# A nanobody against a cupin domain

How can one protein cover a patch of prolines, methionines and other greasy side chains while also satisfying the charges and backbone groups scattered among them? Burying the first kind of surface can favor binding, but burying the second without a partner carries a cost. That is the chemical problem at this site on a cupin type-2 domain-containing protein from Hyphomicrobiales.

Target sequence: MMLRTRRLSIEPGGLVPTHSHADRPAIIYVISGEILEHNSLCSVPIVHKAGEATAEFGDLQHWWENKGTVPVVLISSDLVPVEMMKDPMAKMP

Starting nanobody: QVQLVESGGGLVQPGGSLRLSCAASRSISGAVYNGWYRQAPGKERESVASHFPSSTVEYADSVKGRFTISRDNAKNTVYLQMNSLKPEDTAVYYCTTLRRHEEGSSWGQGTQVTVSS

Backbone model:
Amino acid sequence: MMLRTRRLSIEPGGLVPTHSHADRPAIIYVISGEILEHNSLCSVPIVHKAGEATAEFGDLQHWWENKGTVPVVLISSDLVPVEMMKDPMAKMP
Amino acid sequence: QVQLVESGGGLVQPGGSLRLSCAASRSISGAVYNGWYRQAPGKERESVASHFPSSTVEYADSVKGRFTISRDNAKNTVYLQMNSLKPEDTAVYYCTTLRRHEEGSSWGQGTQVTVSS
């Protein structure tokens, strides 16, 4: 496992594809902008606003989108399996 | 699952150029990530070039300034232009994609690039 922290920018209209954090627990902290989370347990998107931290873990699958007009800037701090670094999923928040 | 087929590999002398193609069985406008990875003998597979939404691109430090990733949505094809090739670029090159509503990455079977005198 590697402990890493990244500053990521998601442009307007940008998408984070369907994924879970079962093998890659993370904390996502939104610096600026708002990003929407869609998951299979909620019929309504969850809004993540600037200044909010969210724990990501377990088998829940979700995808995220920036439907705003400005970049969403966030910090992703995660424990990532070394073998996952060979896969583009490790490039996601 | 989308099917990806790489082509354009081959044997080339140092300093030469190759253009790799990755043909997709489904529209690439539905992809949220397109990329190229490579695996040299005895090494781990590594990221080479990445194309994110909004035309953001990233490259491995070892290929910056020499390689260019691009897309042609009309042809459902992702390209890797490789210039100023070096022997250390010898590897099997794989294209990969992440799609909006599909779990996991999709991979091609790879195309061999050999840079040798």

All structures and outcomes here come from computer prediction, and no experiment has tested them. Residues are numbered sequentially along each chain, not by an antibody scheme. Every mutation is in the nanobody, whose binding loops are CDR1, CDR2 and CDR3. Each step modifies the best design so far, called the reference, and is compared with it.

## The CDR3 loop

Problem: What does L98I do in CDR3?

Solution: Predicted affinity is about the same, so the starting design remains the reference. Isoleucine covers the same target residues as leucine, P17, P88, M89 and M92, as suits two nonpolar side chains of equal size. Elsewhere, nanobody V32 leaves target L15, H101 leaves target W63, and R100 loses a backbone hydrogen bond with target T18, all at no clear cost.

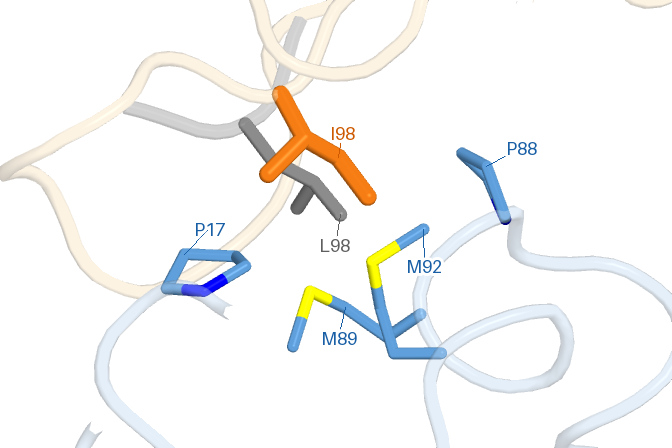
L98I beside target P17, P88, M89 and M92, with the old side chain gray, the new one orange and target residues blue. Throughout, dashed lines are the polar contacts of just the one model drawn; only those that persist from model to model count as bonds in the text.

Problem: How do T96S, L98P, R99T and H101L fare together in CDR3?

Solution: The variant is inferior by the score and is set aside. In the reference, T96 rests on target P88, L98 fills the proline and methionine patch, R99 grazes target P17, and H101 meets target W63. The variant has no reliable placement. Proline may distort the loop, but no single mutation can be blamed.

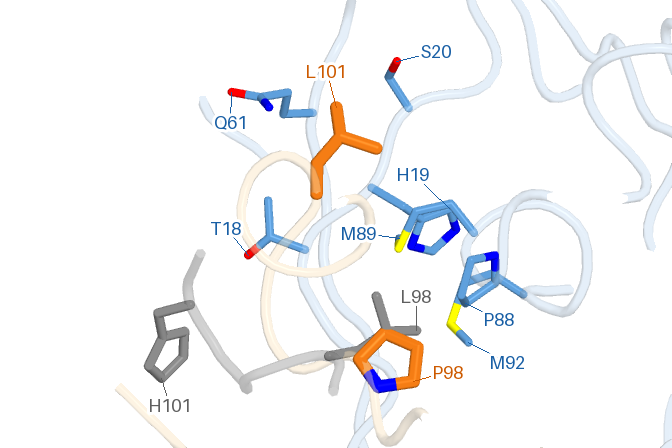
L98P and H101L with target T18, H19, S20, Q61, P88, M89 and M92.

Problem: What about H101Y alone?

Solution: It is predicted to bind about equally well, and the reference stays. Histidine lies against target W63, whereas tyrosine only brushes it, and nanobody W107 also loses contact with target D87. The pairing of aromatic rings at position 101 therefore seems to contribute little.

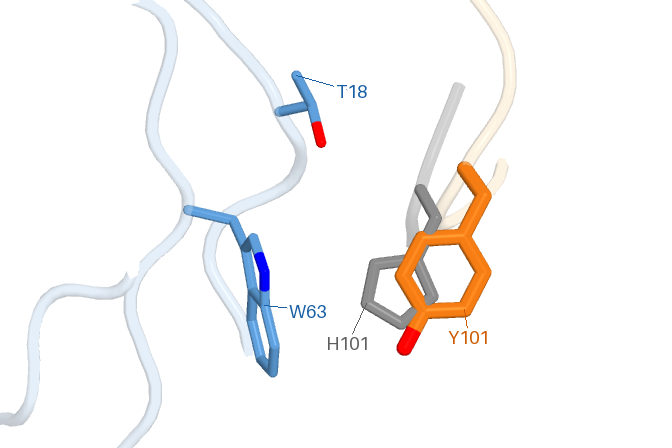
H101Y near target T18 and W63.

Problem: What happens when L98F, R99Y, H101Y and E103P are combined?

Solution: Predicted affinity is far lower, and none is kept. Three larger rings enter CDR3, while proline removes the side chain that hydrogen bonds to target Q61. The modelled arrangement becomes too uncertain to assign new contacts. H101Y is neutral alone, which casts suspicion on the other mutations or on the combination.

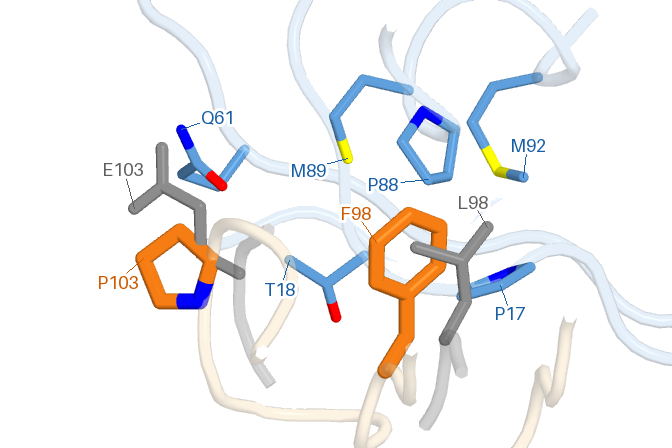
L98F and E103P with target P17, T18, Q61, P88, M89 and M92.

Problem: How does the nanobody respond to E103A?

Solution: It is predicted to bind far worse, so glutamate stays. This CDR3 residue hydrogen bonds to target Q61, which alanine's methyl group cannot do, and the variant lacks a dependable binding position. The polar link plausibly helps anchor the loop.

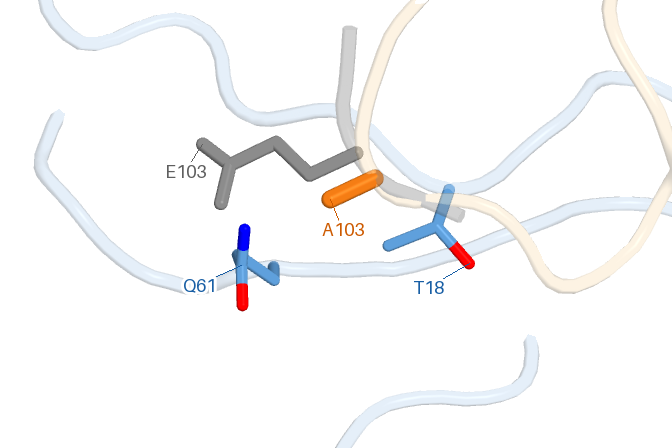
E103A laid onto the reference pose, near target T18 and Q61.

Problem: What is the effect of T96V, at the base of CDR3?

Solution: The two designs are about level by the score, and the reference is unchanged. Valine has nearly the shape of threonine, with a methyl replacing the hydroxyl, and both sit against target P88. Shape appears to matter more here than the hydroxyl does.

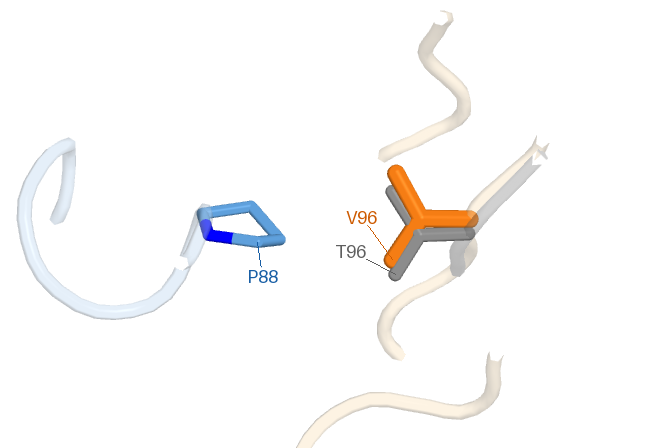
T96V next to target P88.

Problem: Where does R99V leave the design?

Solution: Its predicted affinity is far lower, and it is dropped. Arginine makes only a glancing contact with target P17, yet with valine the complex cannot be modelled with confidence. That contact hardly explains the loss. Valine branches close to the backbone and might restrict the shape of CDR3.

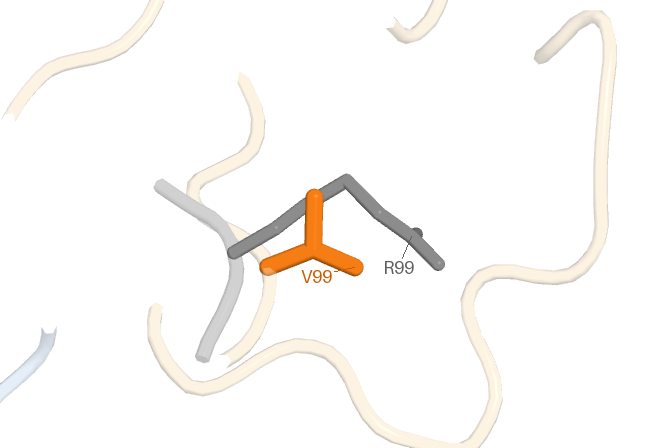
R99V laid onto the reference pose, with no target residue close enough to draw.

## Across the three loops

Problem: What follows from E58G in CDR2?

Solution: This variant is far inferior by the score and goes no further. Glutamate only just reaches target K91, and the glycine version finds no convincing placement. Losing a negative charge near that lysine may matter, as may the added backbone flexibility, but the contacts do not settle it.

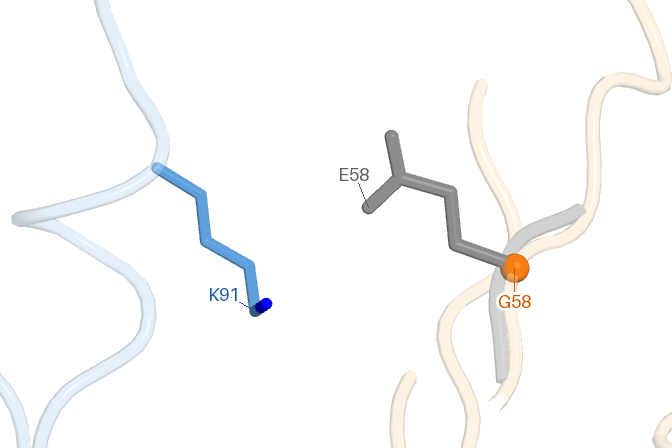
E58G laid onto the reference pose, beside target K91.

Problem: How does E102P affect CDR3?

Solution: The nanobody is predicted to bind worse, so E102 is retained. The glutamate merely skims target T18, and the variant's position is uncertain. Proline limits backbone rotation and removes an amide hydrogen, so an effect on loop shape seems likelier than the loss of a direct contact.

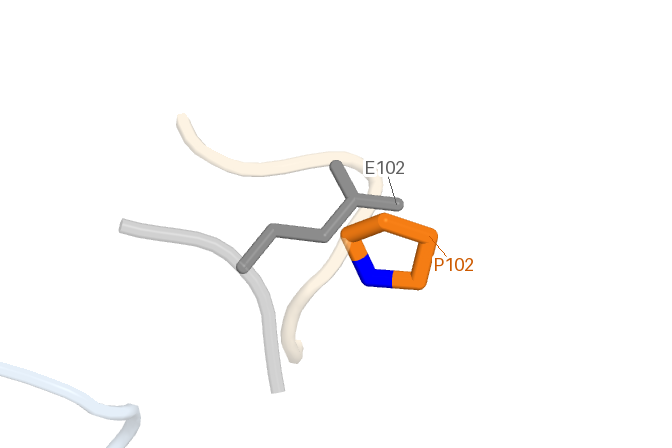
E102P, with no target residue near enough to be shown.

Problem: What does V32R bring to CDR1?

Solution: Predicted affinity is much lower, and valine stays. V32 nestles against target L15 and P17, and no trustworthy complex emerges with arginine. A long, charged side chain is probably a poor match for a snug nonpolar spot.

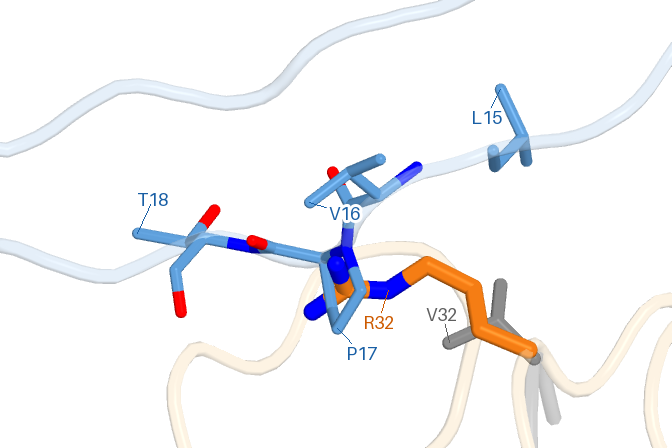
V32R laid onto the reference pose, with target L15, V16, P17 and T18.

Problem: And Y33K, next door in CDR1?

Solution: It is predicted to bind far worse and is not adopted. Tyrosine lies against target P88 and K91, while the lysine variant has no well-defined placement. The mutation removes a flat surface suited to proline and could bring two positive charges together, either of which might explain the result.

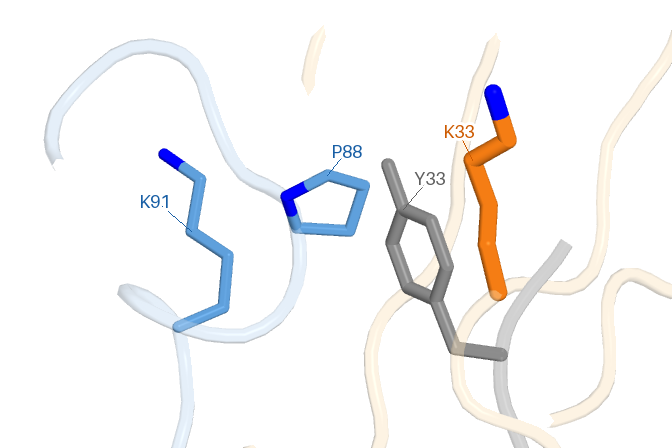
Y33K with target P88 and K91.

Problem: How do V32F, S50Q, S54H and S105N perform as a set?

Solution: The set is far inferior by the score, leaving the reference in place. V32 normally meets target L15 and P17. In CDR2, S50 brushes target K91 and S54 touches target E11, while S105 in CDR3 hydrogen bonds to target D87. Every replacement is larger, so crowding is possible, but the variant is too poorly placed to show where.

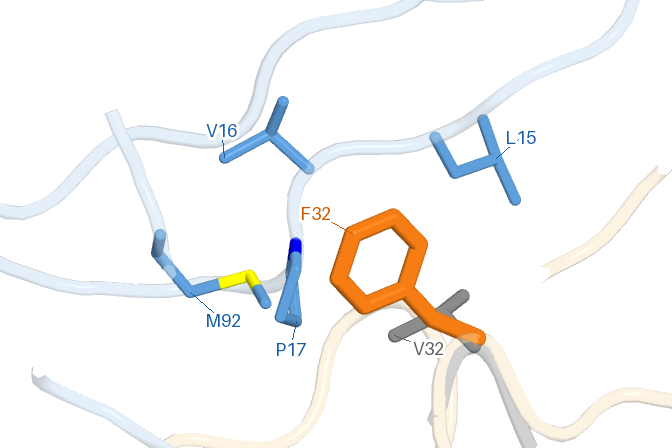
V32F laid onto the reference pose, with target L15, V16, P17 and M92.

Problem: What comes of Y33P, P53E, L98F and S105T?

Solution: Predicted affinity is far lower, and all four are discarded. Positions 33, 98 and 105 all contact target P88 in the reference, and P53 in CDR2 lightly touches target G14 and L15. No reliable new contacts can be read. Altering three neighbors of one proline may be disruptive, though their effects cannot be separated.

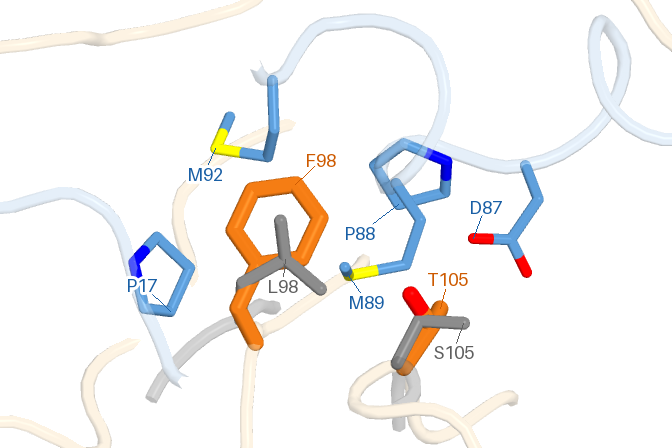
L98F and S105T laid onto the reference pose, with target P17, D87, P88, M89 and M92.

## The CDR3 backbone and CDR2

Problem: What does R99S do in CDR3?

Solution: It is predicted to bind better and becomes the reference. Where arginine only grazed target P17, serine forms a backbone-to-backbone hydrogen bond with target T18. Nanobody R100 gives up its own such bond, though its backbone still bonds to T18, and H101 leaves target W63. E103 gains a hydrogen bond to target S20. Since valine does poorly here, shortening alone is not the explanation; a small, unbranched, polar residue may let the loop settle.

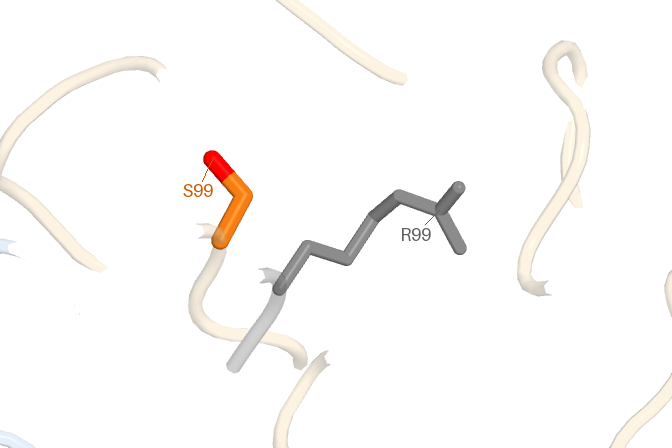
R99S, with no target residue within drawing distance.

Problem: With S99 in place, how do S54E, S55K, T96W and E102D fare?

Solution: They are far inferior by the score and are not carried forward. In CDR2, S54 now has no steady contact, and E54 reaches target E11, pairing like charges. Position 55 stays unengaged, and D102 skims target T18 as glutamate did. W96 adds target K91 to its contact with P88.

Nanobody Y33 shifts from target P88 to P17 and M92. In the framework, Y37 takes over from R45 in bonding to the backbone of target K86, and S47 loses its hydrogen bond to target K91. Charge repulsion or tryptophan's bulk could be responsible, but neither is tested alone.

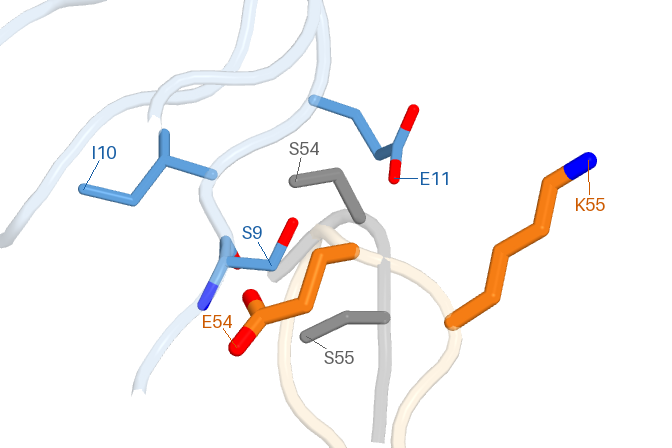
S54E and S55K near target S9, I10 and E11, with the old nanobody laid onto the new pose.

Problem: What is the result of F52D, S99R, R100K and S105W?

Solution: The variant is predicted to bind far worse, so the reference holds. F52 in CDR2 ordinarily leans on target K91, S99 and R100 bond to target T18, R100 also lies against target W63, and S105 bonds to target D87. The new arrangement is unresolved. Undoing R99S probably contributes, but the other mutations' shares are unknown.

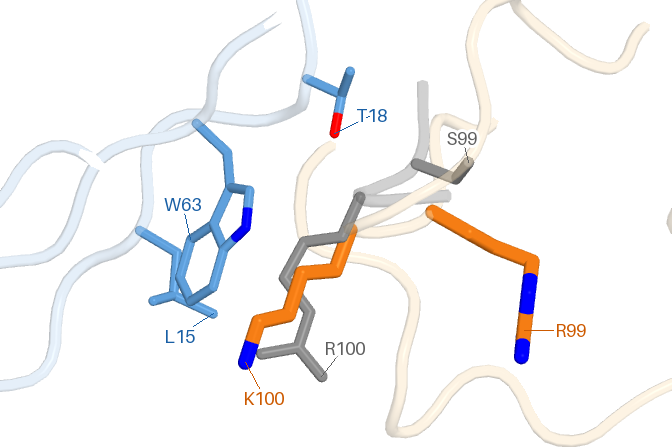
R100K and S99R with target L15, T18 and W63.

Problem: What do F52M, S54G, S55L and L98M do together?

Solution: Predicted affinity is far higher, and this design becomes the reference. F52 lay against target K91, whereas M52 reaches target V16, P17 and M92. Positions 54 and 55 had no steady partners; now G54 makes a backbone-to-backbone hydrogen bond with target E11, and L55 rests on target I10. M98 keeps target P17, P88 and M92 but releases M89.

Nanobody Y33 gains target P17 and M92, and Y37 bonds to the backbone of target D87. S105 loses target D87 and P88, and E44 no longer rests on target K86, though their salt bridge persists. Flexible methionines and a pliable glycine plausibly improve the fit, but the credit belongs to the group.

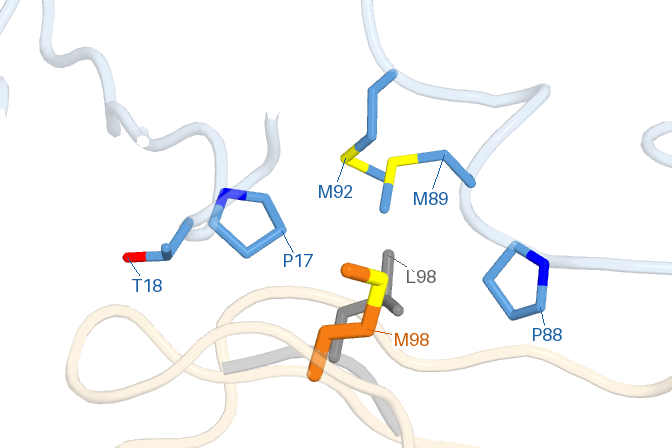
L98M with target P17, T18, P88, M89 and M92.

## Around the target's lysine and prolines

Problem: How does S50F change this reference in CDR2?

Solution: It is far inferior by the score, and serine is kept. Both side chains contact target K91, but with phenylalanine that lysine loses its hydrogen bond to nanobody S47 and its salt bridge to E58. Nanobody M52 also leaves target V16. The ring appears to crowd out the lysine's polar partners.

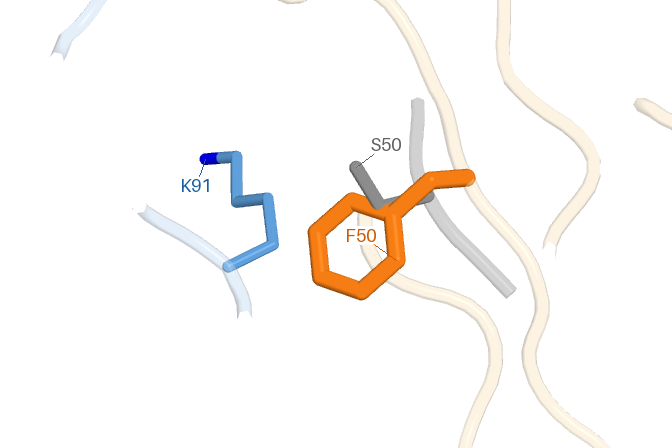
S50F beside target K91.

Problem: What is the effect of M98F in CDR3?

Solution: The nanobody is predicted to bind far worse, so methionine stays. Phenylalanine keeps target P17, P88 and M92 and adds M89. Nanobody R100 regains its backbone-to-backbone bond with target T18, and H101 returns to target W63. However, Y33 loses target P17 and M92, and Y37 loses its bond to target D87. The rigid ring probably displaces neighbors that matter more than the added contacts.

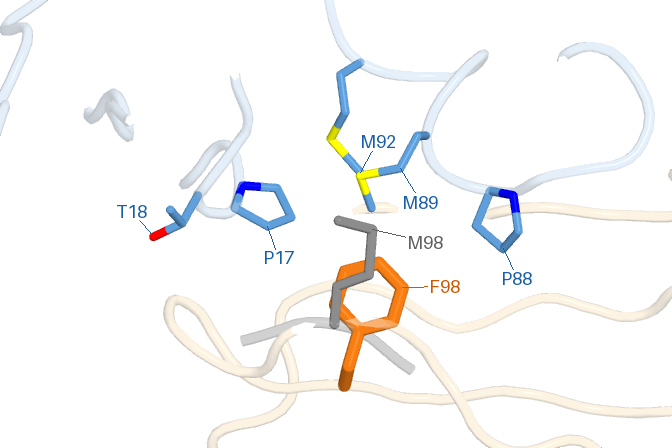
M98F with target P17, T18, P88, M89 and M92.

## What this target asks of a binder

The best design carries R99S together with F52M, S54G, S55L and L98M. It is predicted to bind far better than the starting nanobody, and its interface is modelled with confidence.

Final sequence: QVQLVESGGGLVQPGGSLRLSCAASRSISGAVYNGWYRQAPGKERESVASHMPGLTVEYADSVKGRFTISRDNAKNTVYLQMNSLKPEDTAVYYCTTMSRHEEGSSWGQGTQVTVSS

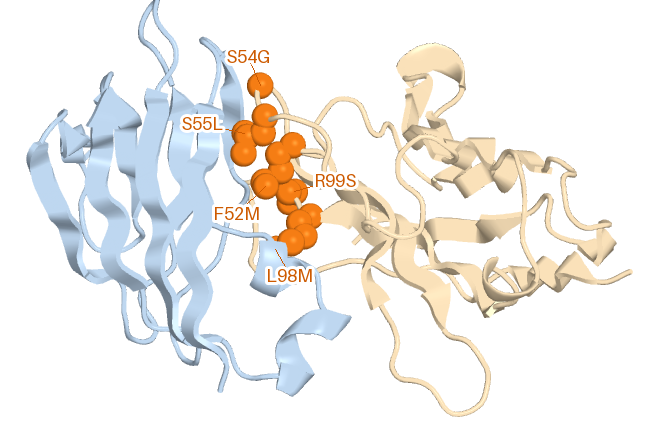
The whole final complex, with the target pale blue, the nanobody pale orange and side chains that differ from the start as orange spheres.

The predictions favor a close nonpolar fit around target P17, P88 and M92. Nanobody V32, Y33, M52 and M98 supply it, with Y37, T96 and W107 also surrounding P88. Position 98 suits a nonaromatic, hydrophobic side chain, and position 96 accepts threonine or valine.

They also favor backbone hydrogen bonds along the target's edge: nanobody G54 to E11, P53 to L15, and S99 and R100 to T18. Serine is the best residue tried at 99, and L55 adds nonpolar contact with target I10. Polar partners complete the interface. Nanobody E103 bonds to target S20 and Q61, S47 and E58 hold target K91 beside a small S50, and framework E44, R45 and Y37 engage target K86 and D87.

The predictions disfavor arginine at 32, lysine at 33, phenylalanine at 50 or 98, valine at 99, proline at 102, and stripping the glutamate from 58 or 103. A larger side chain that reaches more of this target can still lower predicted affinity, apparently by disturbing the contacts of its neighbors.